Designing a minibinder against Smoothened

The target is Smoothened, a signal transducer of the Hedgehog pathway, represented here by part of its chain.

Target sequence: AMADIGSDKCKKTTTCEPLKYNICLGSVLPYALTSTVLAEDSSSQDEVHDKLSLWSGLRNAPRCWDAIRPLLCAVYMPKCEGGKVELPSQGLCQTTRVPCAIVARERGWPDFLKCTTDYFPEGCPNE

Starting sequence of the 65-residue binder: QKSAEKKKLLRILKKYFERAVEHEDDELFSILMKFQFKKPLTEKKMKKFLEENKEFLEEFDKKYQ

The site includes helical target residues between D46 and N60, plus I102 and V103, bordered by loops carrying E40 to S43, A61 and R105 to P110. Every structure and binding outcome here comes from computational prediction rather than measurement. Each trial alters the baseline, meaning the best design so far. Changes always name binder residues.

Trial 1. Binder E18, in helix 1, touches target G57 and makes a backbone hydrogen bond with N60, while loop residue P40 rests against target E47. Is E18S+P40G worth making? Result: Probably, yes. A gain in binding is predicted, and this becomes the baseline. S18 keeps the N60 bond, and G40 gains a backbone hydrogen bond with E47. Glycine's flexibility may allow this, though either change could explain the gain.

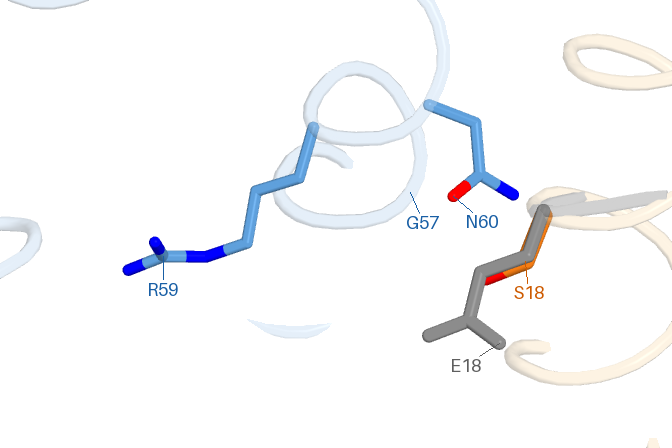
E18S near target G57, R59 and N60, with the old side chain gray, the new one orange and target residues blue. Throughout, dashed lines are the polar contacts of just the one model drawn; the text follows the consensus of the predictions, so the two can differ.

Trial 2. Binder L13, in helix 1, grazes target L54, and M33, in helix 2, lies against target W55 and G108. Does L13F+M33E gain or lose affinity? Result: It loses predicted affinity. F13 remains peripheral, while E33 leaves W55 and meets G108, W109 and P110. A charge may suit this nonpolar patch poorly.

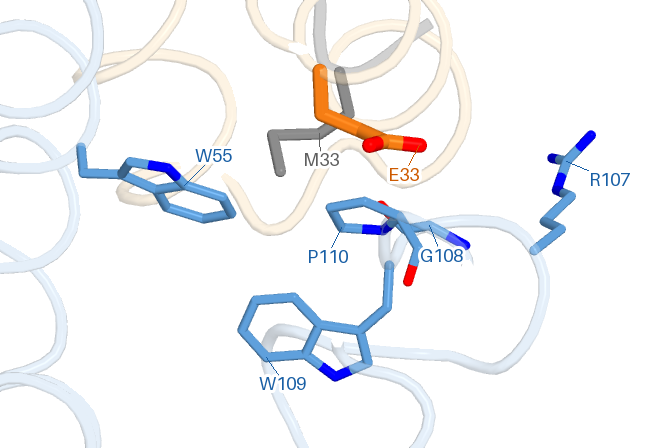
M33E near target W55, G108, W109 and P110.

Trial 3. Binder S18 has only its backbone hydrogen bond with target N60. Would S18H be an upgrade? Result: No, a predicted downgrade. Histidine keeps the bond and adds contact with G57 and N60, so lost contacts cannot explain it. The ring may fit awkwardly.

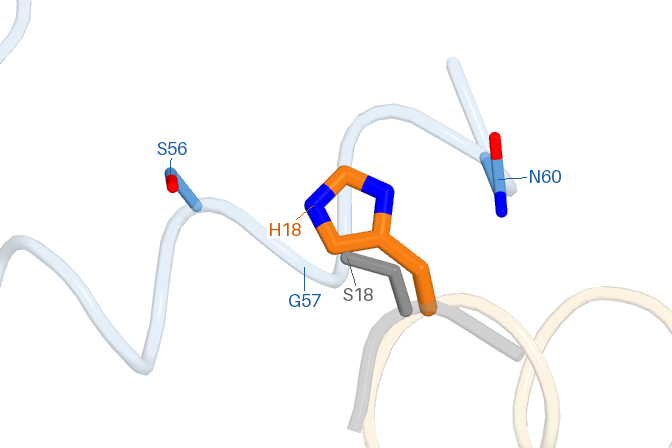
S18H near target S56, G57 and N60.

Trial 4. In helix 1, binder L10 touches target D50, S18 bonds with N60, and V21 sits against L58, N60 and A61. Is L10Y+S18L+V21I worthwhile? Result: Probably not; binding is predicted to fall sharply. The variant cannot be placed reliably on the target. All three side chains grow, so crowding is plausible, but none can be singled out.

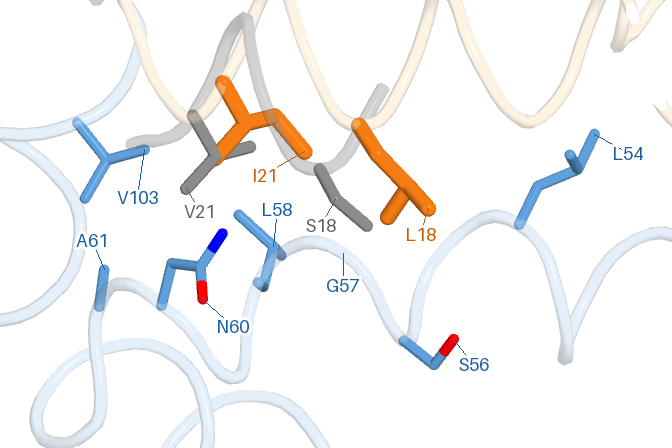
V21I and S18L near target G57, L58, N60 and A61.

Trial 5. In helix 2, binder F29 contacts target V103 and A104, and F37 contacts W55, W109 and P110. Binder loop residue K39 lies along target E40 to S42. Which way does F29Y+F37L+K39F move affinity? Result: Predicted affinity drops steeply. No trustworthy binding arrangement emerges, so there are no contacts to explain the loss.

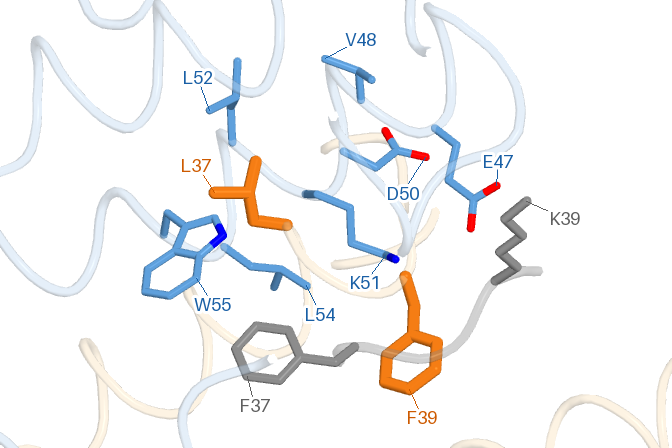
F37L and K39F, with the variant overlaid on the earlier design's pose, near target E47, K51, L54 and W55.

Trial 6. Binder S18 bonds with target N60, which its neighbor R19 only brushes, and D26, in helix 2, skims target V103 and R107. Would S18E+R19F+D26A be an upgrade? Result: No, more of a wash in the prediction. E18 forms a salt bridge with target R59, while F19 and A26 stay marginal. Binder K14 now sits near R59 too, and their like charges may offset the bridge.

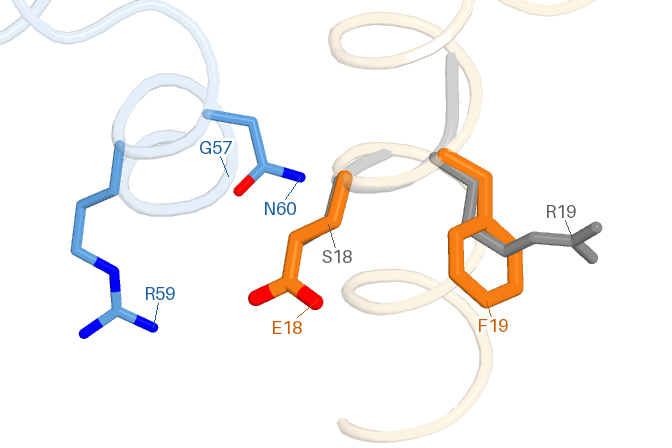
S18E and R19F near target G57, R59 and N60.

Trial 7. Binder Q36, in helix 2, touches target L54 and makes a backbone hydrogen bond with K51. Is Q36I worth trying? Result: Probably, yes. Binding is predicted to improve, and I36 joins the baseline. The contacts are the same, but a hydrophobic side chain likely suits L54 better than a polar amide does.

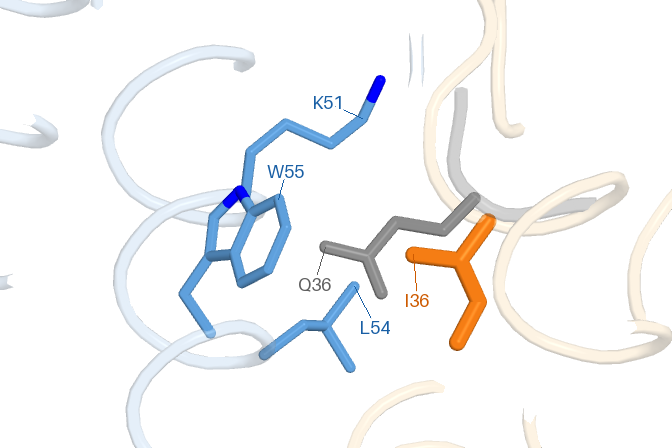
Q36I near target K51, L54 and W55.

Trial 8. Binder F17, in helix 1, nestles against target L54, W55, G57 and L58, and loop residue K38 has a backbone hydrogen bond with target K51. Does F17M+K38S gain or lose affinity? Result: It is expected to lose affinity. S38 keeps the bond, but M17 only skims L54 and G57. Losing the ring's broad hydrophobic contact is the likelier cause.

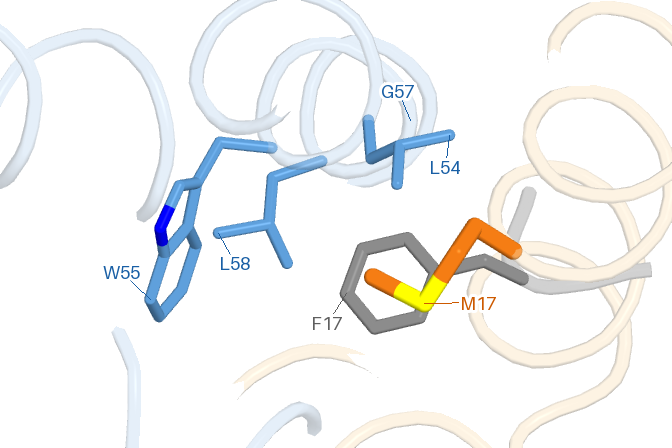
F17M near target L54, W55, G57 and L58.

Trial 9. Binder E22, in helix 1, touches target N60, and F37 now meets target D41, K51, L54 and W55. Suppose E22L+F37V goes in: is that an upgrade? Result: No, a modelled downgrade. L22 still touches N60, while V37 meets P110 and F112 and bonds with K51 through backbone. Binder K38 loses its K51 bond and M33 its W109 contact, so local rearrangement may be the cost.

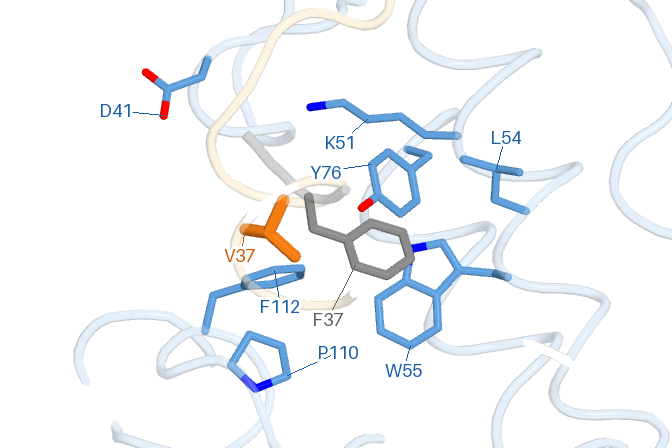
F37V near target D41, K51, L54, W55, P110 and F112.

Trial 10. Binder E24, in the loop after helix 1, grazes target I102. Is E24D worth it? Result: Not for binding; essentially no change is expected. D24 brushes I102 and R105, and shortening such a peripheral side chain probably matters little.

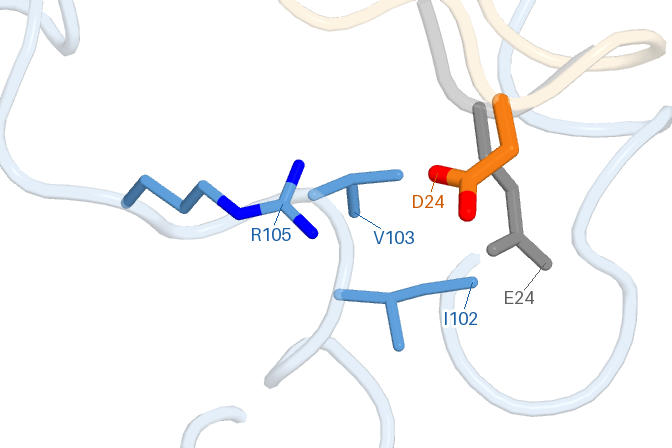
E24D near target I102, V103 and R105.

Trial 11. Binder L13 makes only glancing contact with target L54. Does L13A raise or lower affinity? Result: It lowers predicted affinity. A13 grazes L54 too, so the contacts offer no explanation. A longer side chain may help support the binder's own fold.

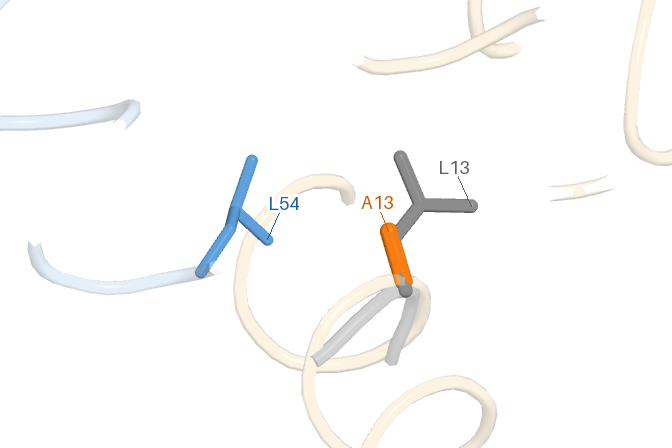
L13A near target L54.

Trial 12. Binder K6, in helix 1, just reaches target D50, E22 touches N60, and F37 meets D41, K51, L54 and W55. Would K6Y+E22Y+F37G be an upgrade? Result: Yes, a predicted upgrade, and all three enter the baseline. Y6 lies against D50 and hydrogen-bonds to it, Y22 touches N60, and G37 only brushes D41. Binder I36 gains contact with K51. These gains may outweigh the lost ring, but the credit cannot be divided.

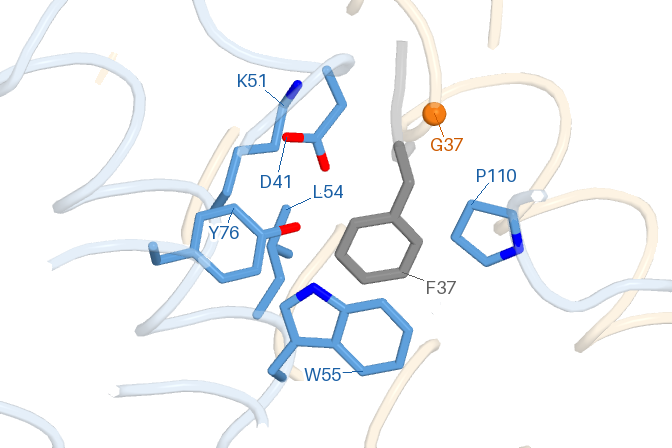
F37G near target D41, K51, L54 and W55.

Trial 13. Binder E5, in helix 1, has no lasting target contact, S18 bonds with target N60, and I36 lies against K51 and L54. Is E5K+S18E+I36Q worthwhile? Result: Probably not; weaker binding is predicted. K5 stays uninvolved, E18 touches G57, and Q36 adds a hydrogen bond to K51's backbone and contact with W55. Trial 7 suggests that giving up isoleucine contributes to the loss despite these additions.

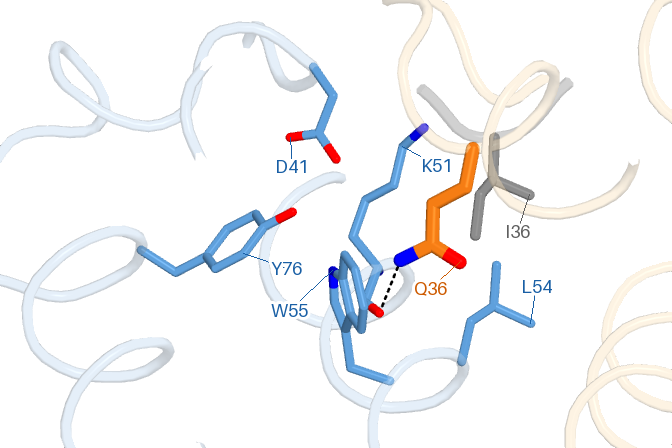
I36Q near target K51, L54 and W55.

Trial 14. Binder K2, in the opening loop, forms a salt bridge with target D50 and a hydrogen bond to D46's backbone. Does K2V gain or lose affinity? Result: It loses affinity in the model. V2 holds no steady contact, probably because it lacks the reach and positive charge that suit this acidic patch.

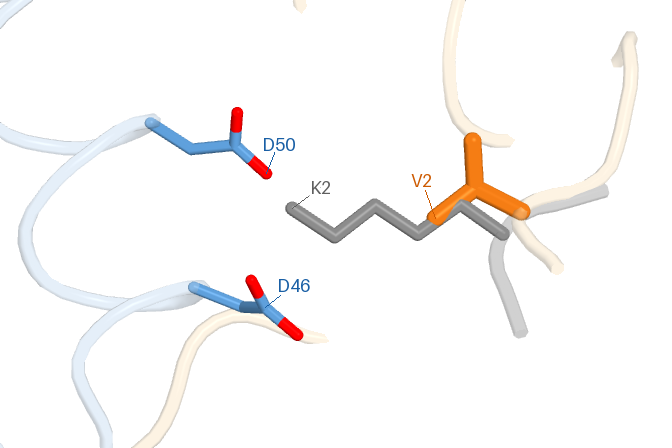
K2V near target D46 and D50.

Trial 15. Binder H23, ending helix 1, has no stable target contact, and K38 makes a backbone hydrogen bond with target K51. Would H23F+K38Q be an upgrade? Result: No, predicted binding stays about level. F23 remains uninvolved and Q38 keeps the bond, so neither side chain seems important. Binder K39 loses its contacts, perhaps offset by gains at V21, F29 and M33.

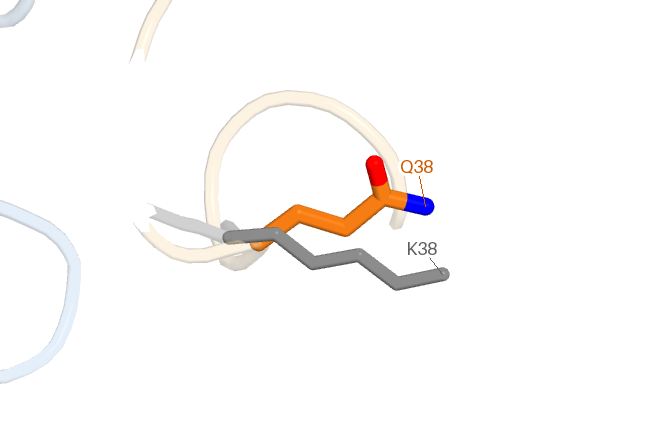
K38Q, with no target residue close enough to be drawn.

Trial 16. Binder K39 lies along target E40, D41 and S42, and its loop neighbor L41 touches target K51 and has a backbone hydrogen bond with E47. Is K39F+L41V worth making? Result: Probably not; binding is expected to decline. F39 leaves the acidic loop and takes over K38's backbone bond with K51, while V41 touches D50 and K51 but loses the E47 bond. Either loss could be responsible.

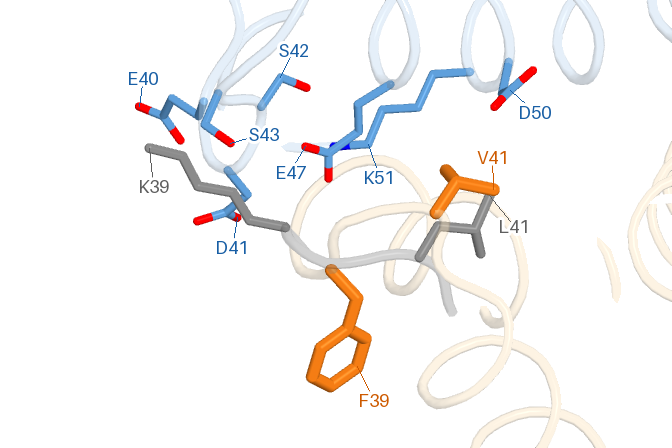
K39F and L41V near target E40, D41, S42, E47, D50 and K51.

Trial 17. Binder L13 grazes target L54, and I36 lies against K51 and L54. Does L13Q+I36M gain or lose affinity? Result: Neither; predicted affinity is about unchanged. Q13 settles against L54, and M36 also reaches W55. Keeping length at 13 and hydrophobicity at 36 may suffice, though opposing effects could cancel.

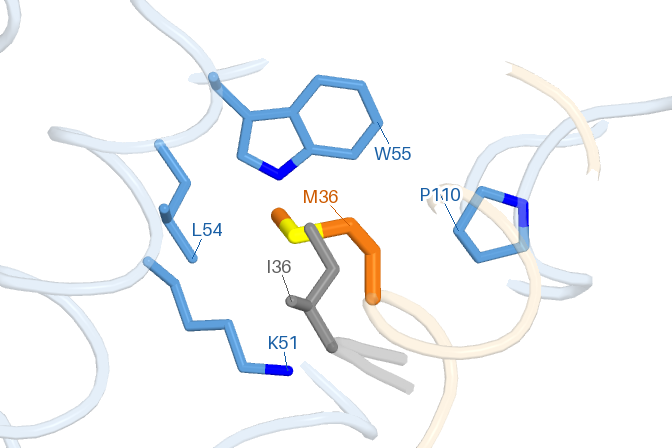
I36M near target K51, L54, W55 and P110.

The best design overall comes from trial 12 and carries K6Y+E18S+E22Y+Q36I+F37G+P40G. It is predicted to bind far better than the starting design, with a confidently modelled interface.

Final sequence: QKSAEYKKLLRILKKYFSRAVYHEDDELFSILMKFIGKKGLTEKKMKKFLEENKEFLEEFDKKYQ

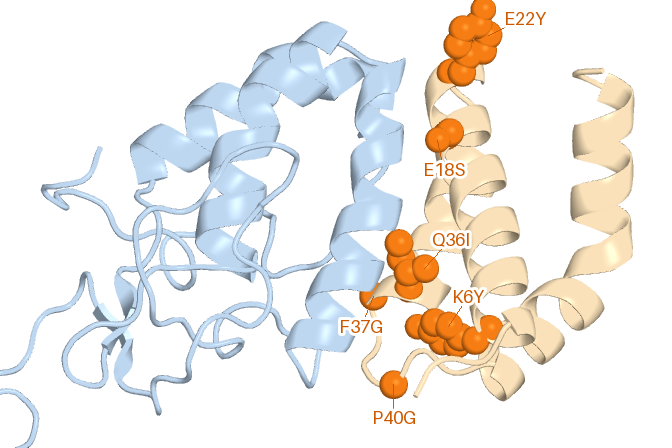
The final complex, with the target pale blue, the binder pale orange and side chains that differ from the start as orange spheres.

The predictions favor a hydrophobic center covering target L54, W55 and L58, supplied by an aromatic ring at binder 17, a nonpolar side chain at 36, and L10, V21 and M33. Binder F29 extends it to target V103 and W109. At the acidic edge, they favor lysine at binder 2 for target D50. Binder Y6 also meets D50, and Y22 and a small serine at 18 face target N60, though each arrived with other changes, as did G37. The binder loop from 38 to 41 contributes backbone hydrogen bonds with target K51 and E47, with glycine at 40 and leucine at 41.

The predictions argue against valine at binder 2, alanine at 13, histidine at 18 and glutamine at 36. Less certainly, because they were only tried in combination, they discourage losing the ring at 17, a charge at 33, phenylalanine at 39 and enlarging several helix 1 contact residues at once.